# Side-chain replacements in a minibinder against a Hyphomicrobiales protein

The target was the gamma-butyrobetaine hydroxylase-like N-terminal domain-containing protein from Hyphomicrobiales.

Target sequence: MGLQPQSTVDGPLFDANDAPEEIVVARGGRDFRMSWTDGSKAETGAEQLRLRCRCAWCTRARADGEFPNAFEDVAIVAIEPFGAHAAHIRFSDGHDRGIFPWTYLRGIATGAAEAAVRPRG

Starting minibinder: GYRRRLRRLFSASLRERFRAFRELFREMRRAVRRHPRVISLFRIYERAYRRWRRSPSSISSMDLWFYTHQFFEALEDIEREEQ

The predicted pose of the binder on its target:
């Protein structure tokens, strides 16, 4: 599930079952690949993750018209678990506020999250 | 503390999220009285909370969750500095 629709009001916000079995960070941190126990795999780039960060600072930057449309040469420098439902991802541009729920990461990596819904901020 | 509460919200129902975010709002307001330096972070939460209450969504819940994390992270830093 790439896009986060409003279809499940009473359900969980994020599904821990979207957590991958394995993560590979390659090409100096530019590539991010995930695999799941059902055999599925997905890949995306660090820039795609950075462009889709939803932390308070990035949300504010988008609302103010100051969010960049590209992050040239950005790379992942660290990934740590954040509970059972999310990863904390740090980037080479110094951005260390990125909490990415696995459901959201899977959506980004499968390409389904790129269907444009304009942010309302 | 708050990190455990935030992790529990990942799987919370909408009703549980209404209760939790309301309780967090009250908690933040009390913290601002003790530590006025976090008032700007509280105002960001407050605006997002009011929008969320009117139209809950997965995206707005995620934003509110992140604003909560930022508030309490900053509060921890301030309290650590005071020791």
């Amino acid at each position: 599930m790439g896009l986060q629709p409003q279809s499940t009001v009473d359900g969980p916000l994020f599904d821990a079952n979207d957590a991958p079995e394995e993560i590979v960070v390659a090409r100096g941190g530019r590539d991010f690949r995930m695999s799941w126990t059902d055999g599925s795999k997905a890949e995306t780039g660090a820039e795609q993750l950075r462009l889709r960060c939803r932390c308070a600072w990035c949300t504010r930057a988008r609302a103010d018209g100051e969010f960049p449309n590209a992050f040239e040469d950005v790379a992942i420098v660290a990934i740590e678990p954040f509970g059972a439902h999310a990863a904390h991802i740090r980037f080479s541009d110094g951005h260390d506020r990125g909490i990415f729920p696995w459901t959201y990461l899977r959506g980004i990596a499968t390409g389904a999250a790129e269907a444009a819904v304009r942010p309302r901020g | 503390g708050y990190r455990r509460r935030l992790r529990r919200l990942f799987s919370a129902s909408l009703r549980e999220r209404f209760r939790a975010f309301r309780e967090l709002f009250r908690e933040m307001r009390r913290a601002v009285r003790r530590h006025p330096r976090v008032i700007s972070l509280f105002r960001i939460y407050e605006r997002a909370y009011r929008r969320w209450r009117r139209s809950p969504s997965s995206i707005s819940s995620m934003d509110l969750w992140f604003y909560t994390h930022q508030f309490f992270e900053a509060l921890e830093d301030i309290e650590r500095e005071e020791q």

All structures and changes in binding described here came from computation, not from experiment.

## 1. Asp63Asn

The Asp63Asn variant was predicted to bind more weakly than the starting design, which remained the current lead. Asp63, in the binder's fourth helix, had only grazed the target's Arg54, and with Asn there the binder could not be placed reliably. Asn keeps the size of Asp but lacks its negative charge, so attraction to the arginine may have mattered even without close contact.

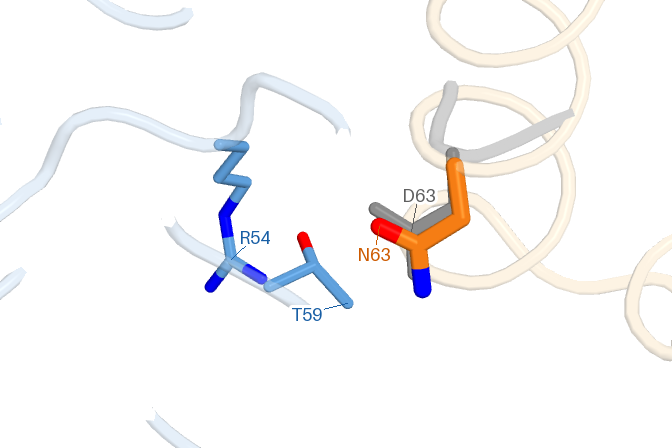
Asp63Asn laid onto the earlier design's pose, with the old side chain in gray, the new one in orange, and target Arg54 and Thr59 in blue. Dashes in these pictures mark polar contacts in a single prediction; the text follows the consensus of the predictions, so the two can differ.

## 2. Arg7Glu + Phe10Leu

Carrying Arg7Glu + Phe10Leu, the binder improved in predicted binding and became the current lead. Both positions lay in its first helix. Arg7 had skimmed target Gly83, whereas Glu7 rested against both Gly83 and Phe82. Leu10 kept the backbone hydrogen bonds to target Leu13 and Phe14 and stayed against Phe14 and His85, but exchanged Phe82 for Pro101. Binder Leu6 also reached target Phe82. The helix may have fitted this largely nonpolar surface better, though neither replacement could be credited alone.

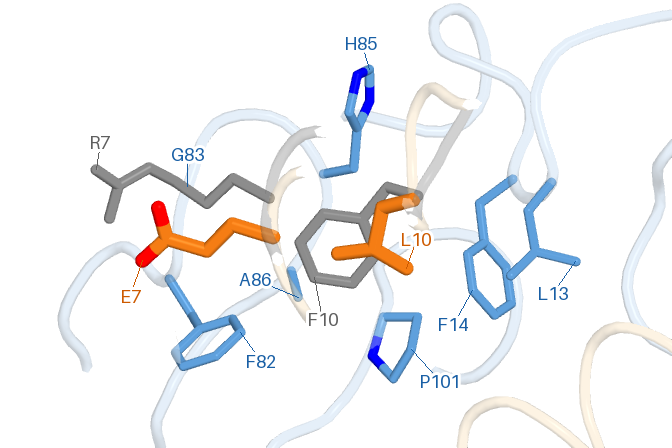
Arg7Glu + Phe10Leu among target residues including Phe14, Phe82, Gly83, His85 and Pro101.

## 3. Arg17Phe

For the binder carrying Arg17Phe, modelled association with the target was on par with the current lead, and the replacement was not kept. Arg17, in the second helix, had hydrogen-bonded to the backbone of target Val9 and Gly11. Phe could not do so, but it preserved the contact with target Leu13. Those bonds apparently contributed little overall, perhaps because water could satisfy the same groups.

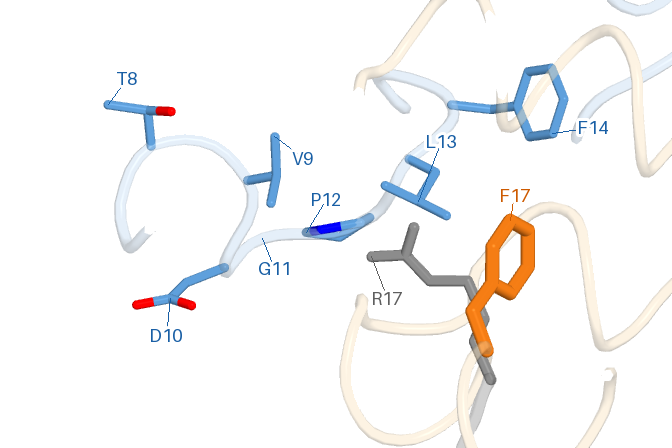
Arg17Phe beside the target stretch from Thr8 to Phe14.

## 4. Leu10Arg + Ser58Ala

The Leu10Arg + Ser58Ala variant was expected to bind far more weakly than the current lead and was dropped. Leu10 had nestled among target Phe14, His85 and Pro101, while Ser58, in a binder loop, had scarcely reached target Thr8. No dependable model of the new complex emerged. Placing a charge among those rings seemed the likelier cause, although the replacements were not tested separately.

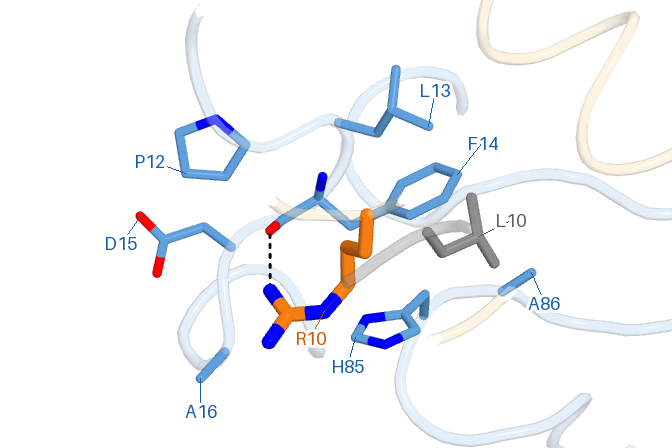
Leu10Arg with nearby target residues, including Leu13, Phe14 and His85.

## 5. Met62Asp

With Met62Asp, the binder was severely impaired in computed binding, so the current lead stood. Met62, in the fourth helix, had lain against target Phe14, Thr103 and Tyr104, and the variant's position on the target was uncertain. A flexible, nonpolar methionine suits aromatic neighbors. The shorter Asp probably left that space unfilled while bringing a charge that was costly to bury.

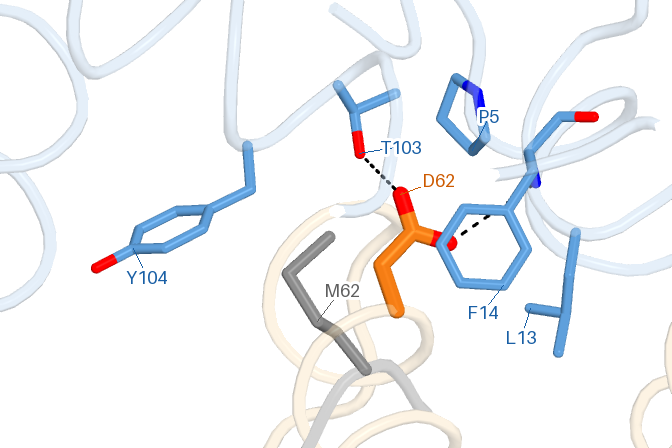
Met62Asp near target Leu13, Phe14, Thr103 and Tyr104.

## 6. Glu73Thr

For the Glu73Thr binder, predicted association was disfavored relative to the current lead, and Glu73 stayed. From the fourth helix, it had formed a salt bridge with target Arg97 and a hydrogen bond to the backbone of target Ala56. The variant gave no trustworthy arrangement, but a short, neutral Thr presumably lacked the reach and charge to do the same job.

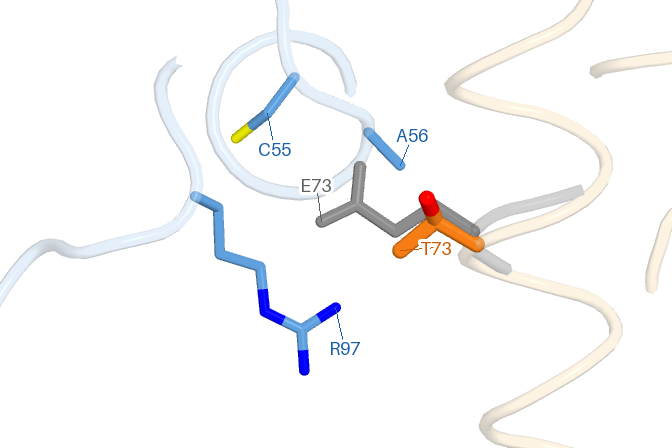
Glu73Thr laid onto the earlier design's pose, with target Cys55, Ala56 and Arg97.

## 7. Ser11Gly

The Ser11Gly variant was predicted to bind more strongly than the current lead and took its place. Ser11, in the first helix, had pressed against target His85, whereas Gly11 only brushed His85 and Phe14. Reduced contact did not itself explain the gain, and glycine usually costs helix stability. One possibility was that removing the side chain relieved crowding.

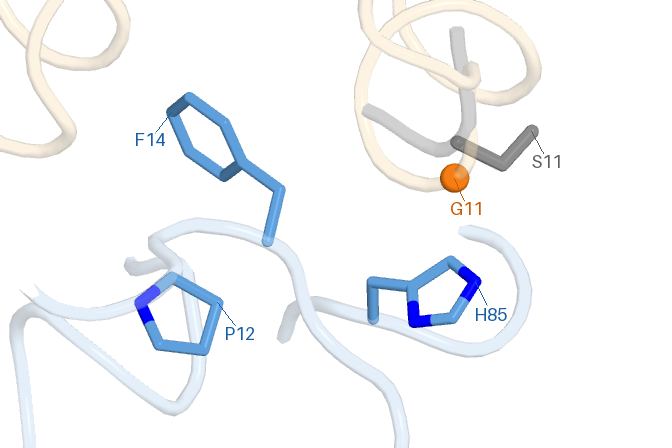
Ser11Gly alongside target Pro12, Phe14 and His85.

## 8. Gly11Tyr

Carrying Gly11Tyr, the binder fell far behind the current lead in modelled binding, and Gly11 was retained. The tyrosine met target Pro12, and the binder moved. New contacts appeared, including hydrogen bonds to target Val9 and Asp10, but binder Arg3, Leu6 and Glu7 all came away from target Phe82. Together with Ser11Gly, this suggested that position 11 had little room, and that a large ring displaced the first helix.

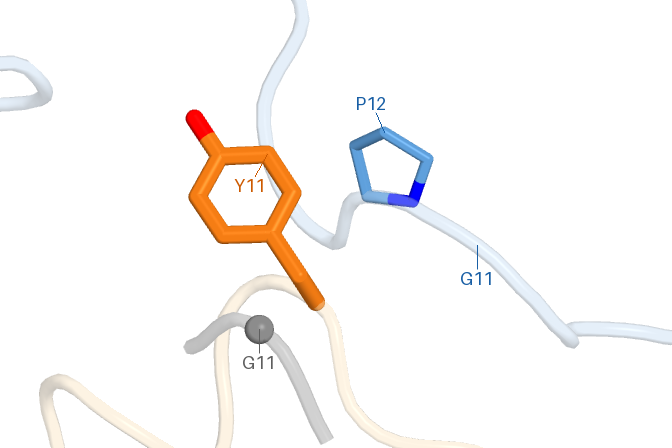
Gly11Tyr near target Gly11 and Pro12, with the old binder laid onto the new pose.

## 9. Phe66Tyr

With Phe66Tyr, computed association was less favorable than for the current lead, which stayed in place. Either ring, projecting from the fourth helix, contacted target Arg54, Pro101 and Tyr104. Tyr added a hydrogen bond to the backbone of target Ile99, while binder Leu6 lost touch with target Phe82. A hydroxyl must shed water to enter an interface, and the new bond may not have repaid that cost.

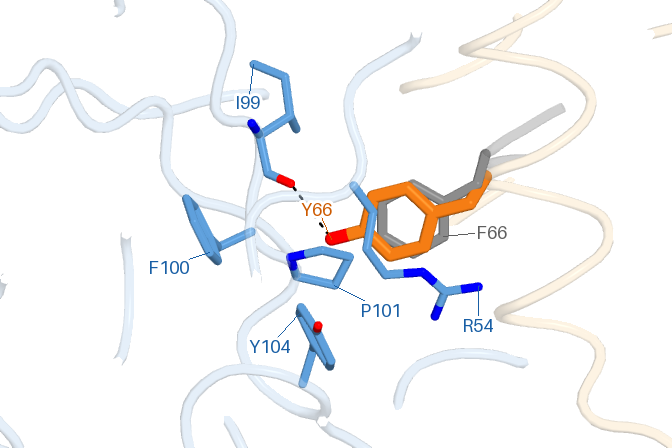
Phe66Tyr amid target Arg54, Ile99, Pro101 and Tyr104.

## 10. Ser61Pro

The Ser61Pro variant was expected to bind far more strongly and became the current lead. Ser61, early in the fourth helix, had made no consistent contact, whereas Pro61 sat against target Phe14. As the binder resettled, its Arg3 hydrogen-bonded to the backbone of target Pro81, and its Arg17 reached target Phe14 and formed a salt bridge with Asp10. Proline pairs well with aromatic rings and restricts the backbone, so both packing and rigidity may have helped.

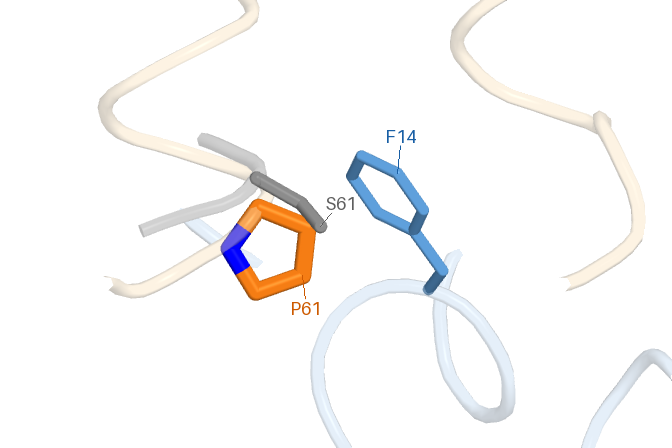
Ser61Pro next to target Phe14.

## 11. Ala74Trp

Carrying Ala74Trp, the binder was essentially unchanged in predicted binding, so the current lead kept Ala74. That fourth-helix alanine had hardly met target Ala56, while Trp spread across Ala56, Trp57 and Arg60. The binder also repositioned, and its Asp77 lost a hydrogen bond to target Trp57 and a salt bridge to target Arg97. The added packing and the lost polar interactions may have roughly cancelled.

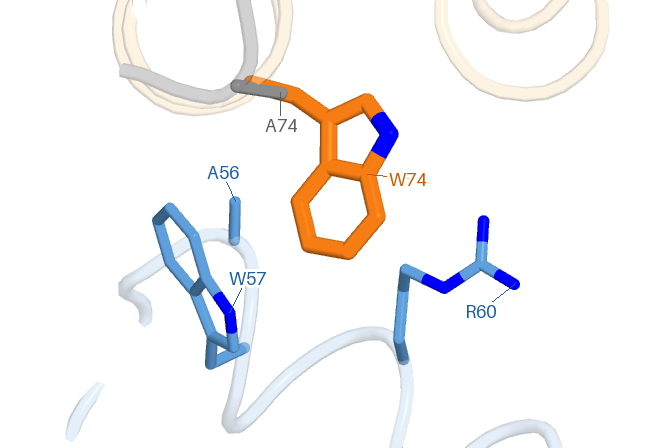
Ala74Trp with target Ala56, Trp57 and Arg60.

## 12. His69Trp

For the binder carrying His69Trp, modelled association was favored, making it the current lead. His69, in the fourth helix, had contacted target Ile99, and the larger Trp spanned both Ile99 and Phe82. In the adjusted complex, binder Glu7 gained hydrogen bonds with target Ala84 and His85, although Arg3, Leu6 and Arg17 gave up interactions with target Pro81, Phe82 and Asp10, respectively. Fuller coverage of a hydrophobic patch, along with the new bonds, plausibly outweighed those losses.

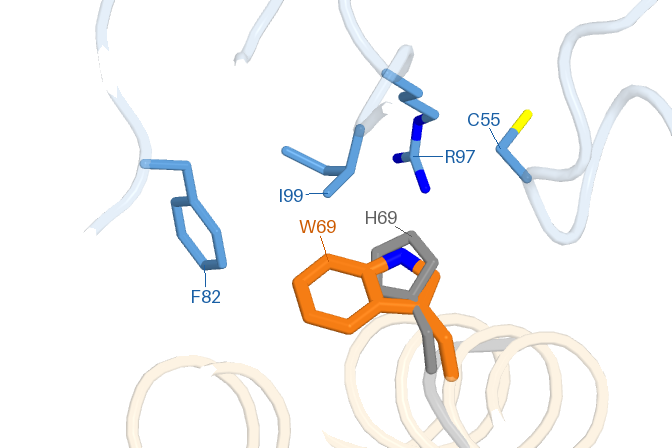
His69Trp beside target Cys55, Phe82, Arg97 and Ile99.

## 13. Arg17Phe + Glu73Val

The Arg17Phe + Glu73Val variant was predicted to bind far more weakly than the current lead and was set aside. Position 17 traded target Phe14 for Leu13. Val73 lacked the glutamate's salt bridge to target Arg97 and its bond to the Ala56 backbone. The binder also slid, breaking Glu7's hydrogen bonds to target Ala84 and His85. Since Arg17Phe had been neutral and Glu73Thr harmful in an earlier design, losing Glu73 was the more probable cause.

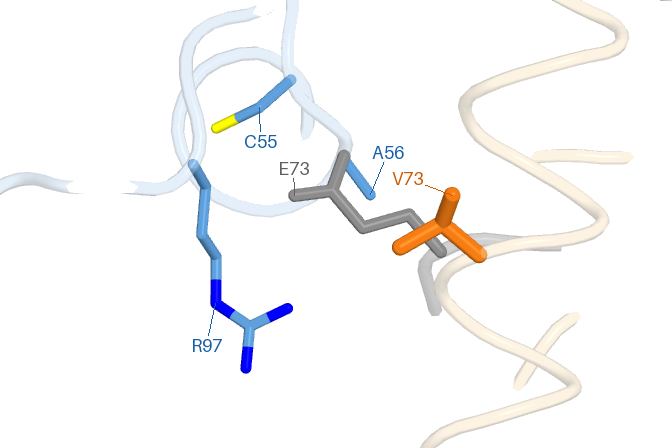
Glu73Val facing target Cys55, Ala56 and Arg97.

## 14. Pro61Leu

With Pro61Leu, computed binding was greatly impaired relative to the current lead, and the proline stayed. Pro61 had by now been touching both Leu13 and Phe14 of the target, but Leu61 held only Phe14. The binder sat differently, separating its Arg17 from target Phe14 and its Met62 from target Thr103. Because proline outperformed both Ser and Leu, its compact ring or backbone constraint seemed more important than hydrophobicity alone.

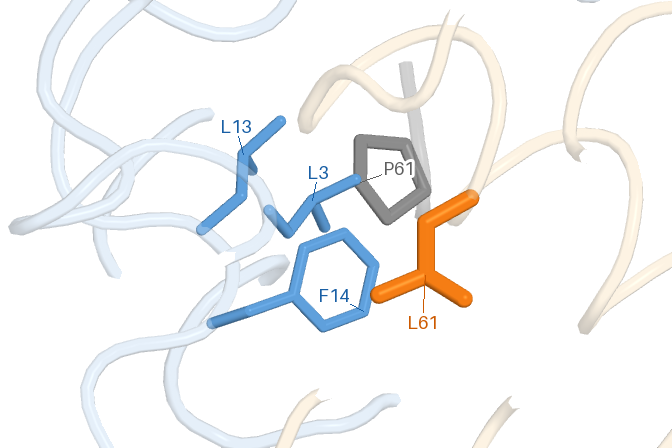
Pro61Leu near target Leu3, Leu13 and Phe14.

## 15. Leu10Asp

For the Leu10Asp binder, predicted association was strongly disfavored, leaving the current lead as it was. Asp10 hydrogen-bonded to the backbone of target Leu13 and Phe14 but gave up the leucine's contacts with His85 and Pro101. In the altered orientation, binder Glu7 also left target Phe82 and Gly83. Variants with either charge at position 10 had now fared poorly, pointing to a need for a nonpolar side chain.

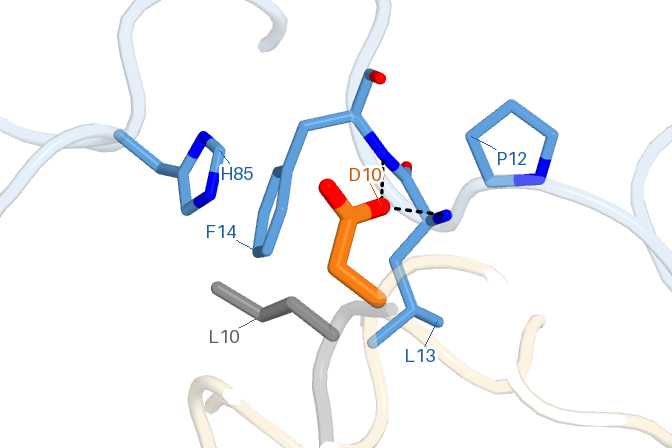
Leu10Asp with target Pro12, Leu13, Phe14 and His85, the old binder laid onto the new pose.

## 16. Phe66Met + Asp77Asn

The Phe66Met + Asp77Asn variant was expected to bind far more weakly than the current lead and was not adopted. In the fourth helix, Phe66 had fitted against target Arg54, Pro101 and Tyr104, while Asp77 had hydrogen-bonded to target Trp57 and paired with Arg97. The new complex was too uncertain to interpret. Loss of the flat ring, the negative charge or both could have been responsible.

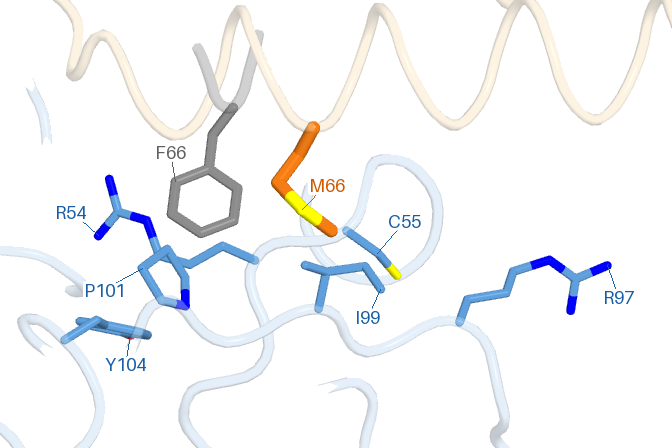
Phe66Met among target residues including Arg54, Ile99, Pro101 and Tyr104.

## The final design

The best design was variant 12, which carried Arg7Glu + Phe10Leu + Ser11Gly + Ser61Pro + His69Trp. Its interface was modelled with confidence, and its predicted binding was far better than that of the starting design.

Final sequence: GYRRRLERLLGASLRERFRAFRELFREMRRAVRRHPRVISLFRIYERAYRRWRRSPSSISPMDLWFYTWQFFEALEDIEREEQ

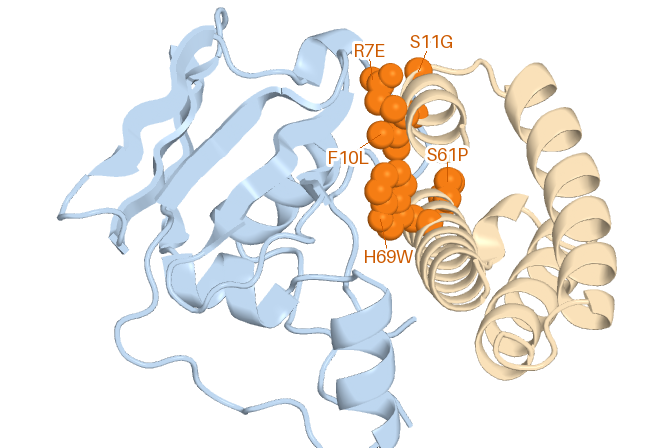
The whole final complex, with the target in pale blue, the binder in pale orange, and side chains that differ from the start as orange spheres.

## What this target wanted from a binder

The predictions favored a closely fitted nonpolar center. Binder Leu10, Met62 and Phe66 covered the surface around target Phe14, Pro101 and Tyr104, with binder Trp65 also meeting Pro101. Position 61 did best with a rigid proline against target Leu13 and Phe14, and position 69 with a broad aromatic ring across target Phe82 and Ile99.

Around that center, the models favored acidic side chains: binder Asp63 opposite target Arg54, and binder Glu73 opposite target Arg97. Binder Asp77 also paired with that Arg97, and binder Glu7 hydrogen-bonded to target Ala84 and His85, though neither position was changed alone.

The predictions argued against charge at binder positions 10 and 62, bulk at 11, a hydroxyl on the ring at 66, and neutral replacements for the acids at 63 and 73. Extra contacts were no guarantee of progress, since Trp74, Tyr66 and Asp10 each made new ones without improving predicted binding.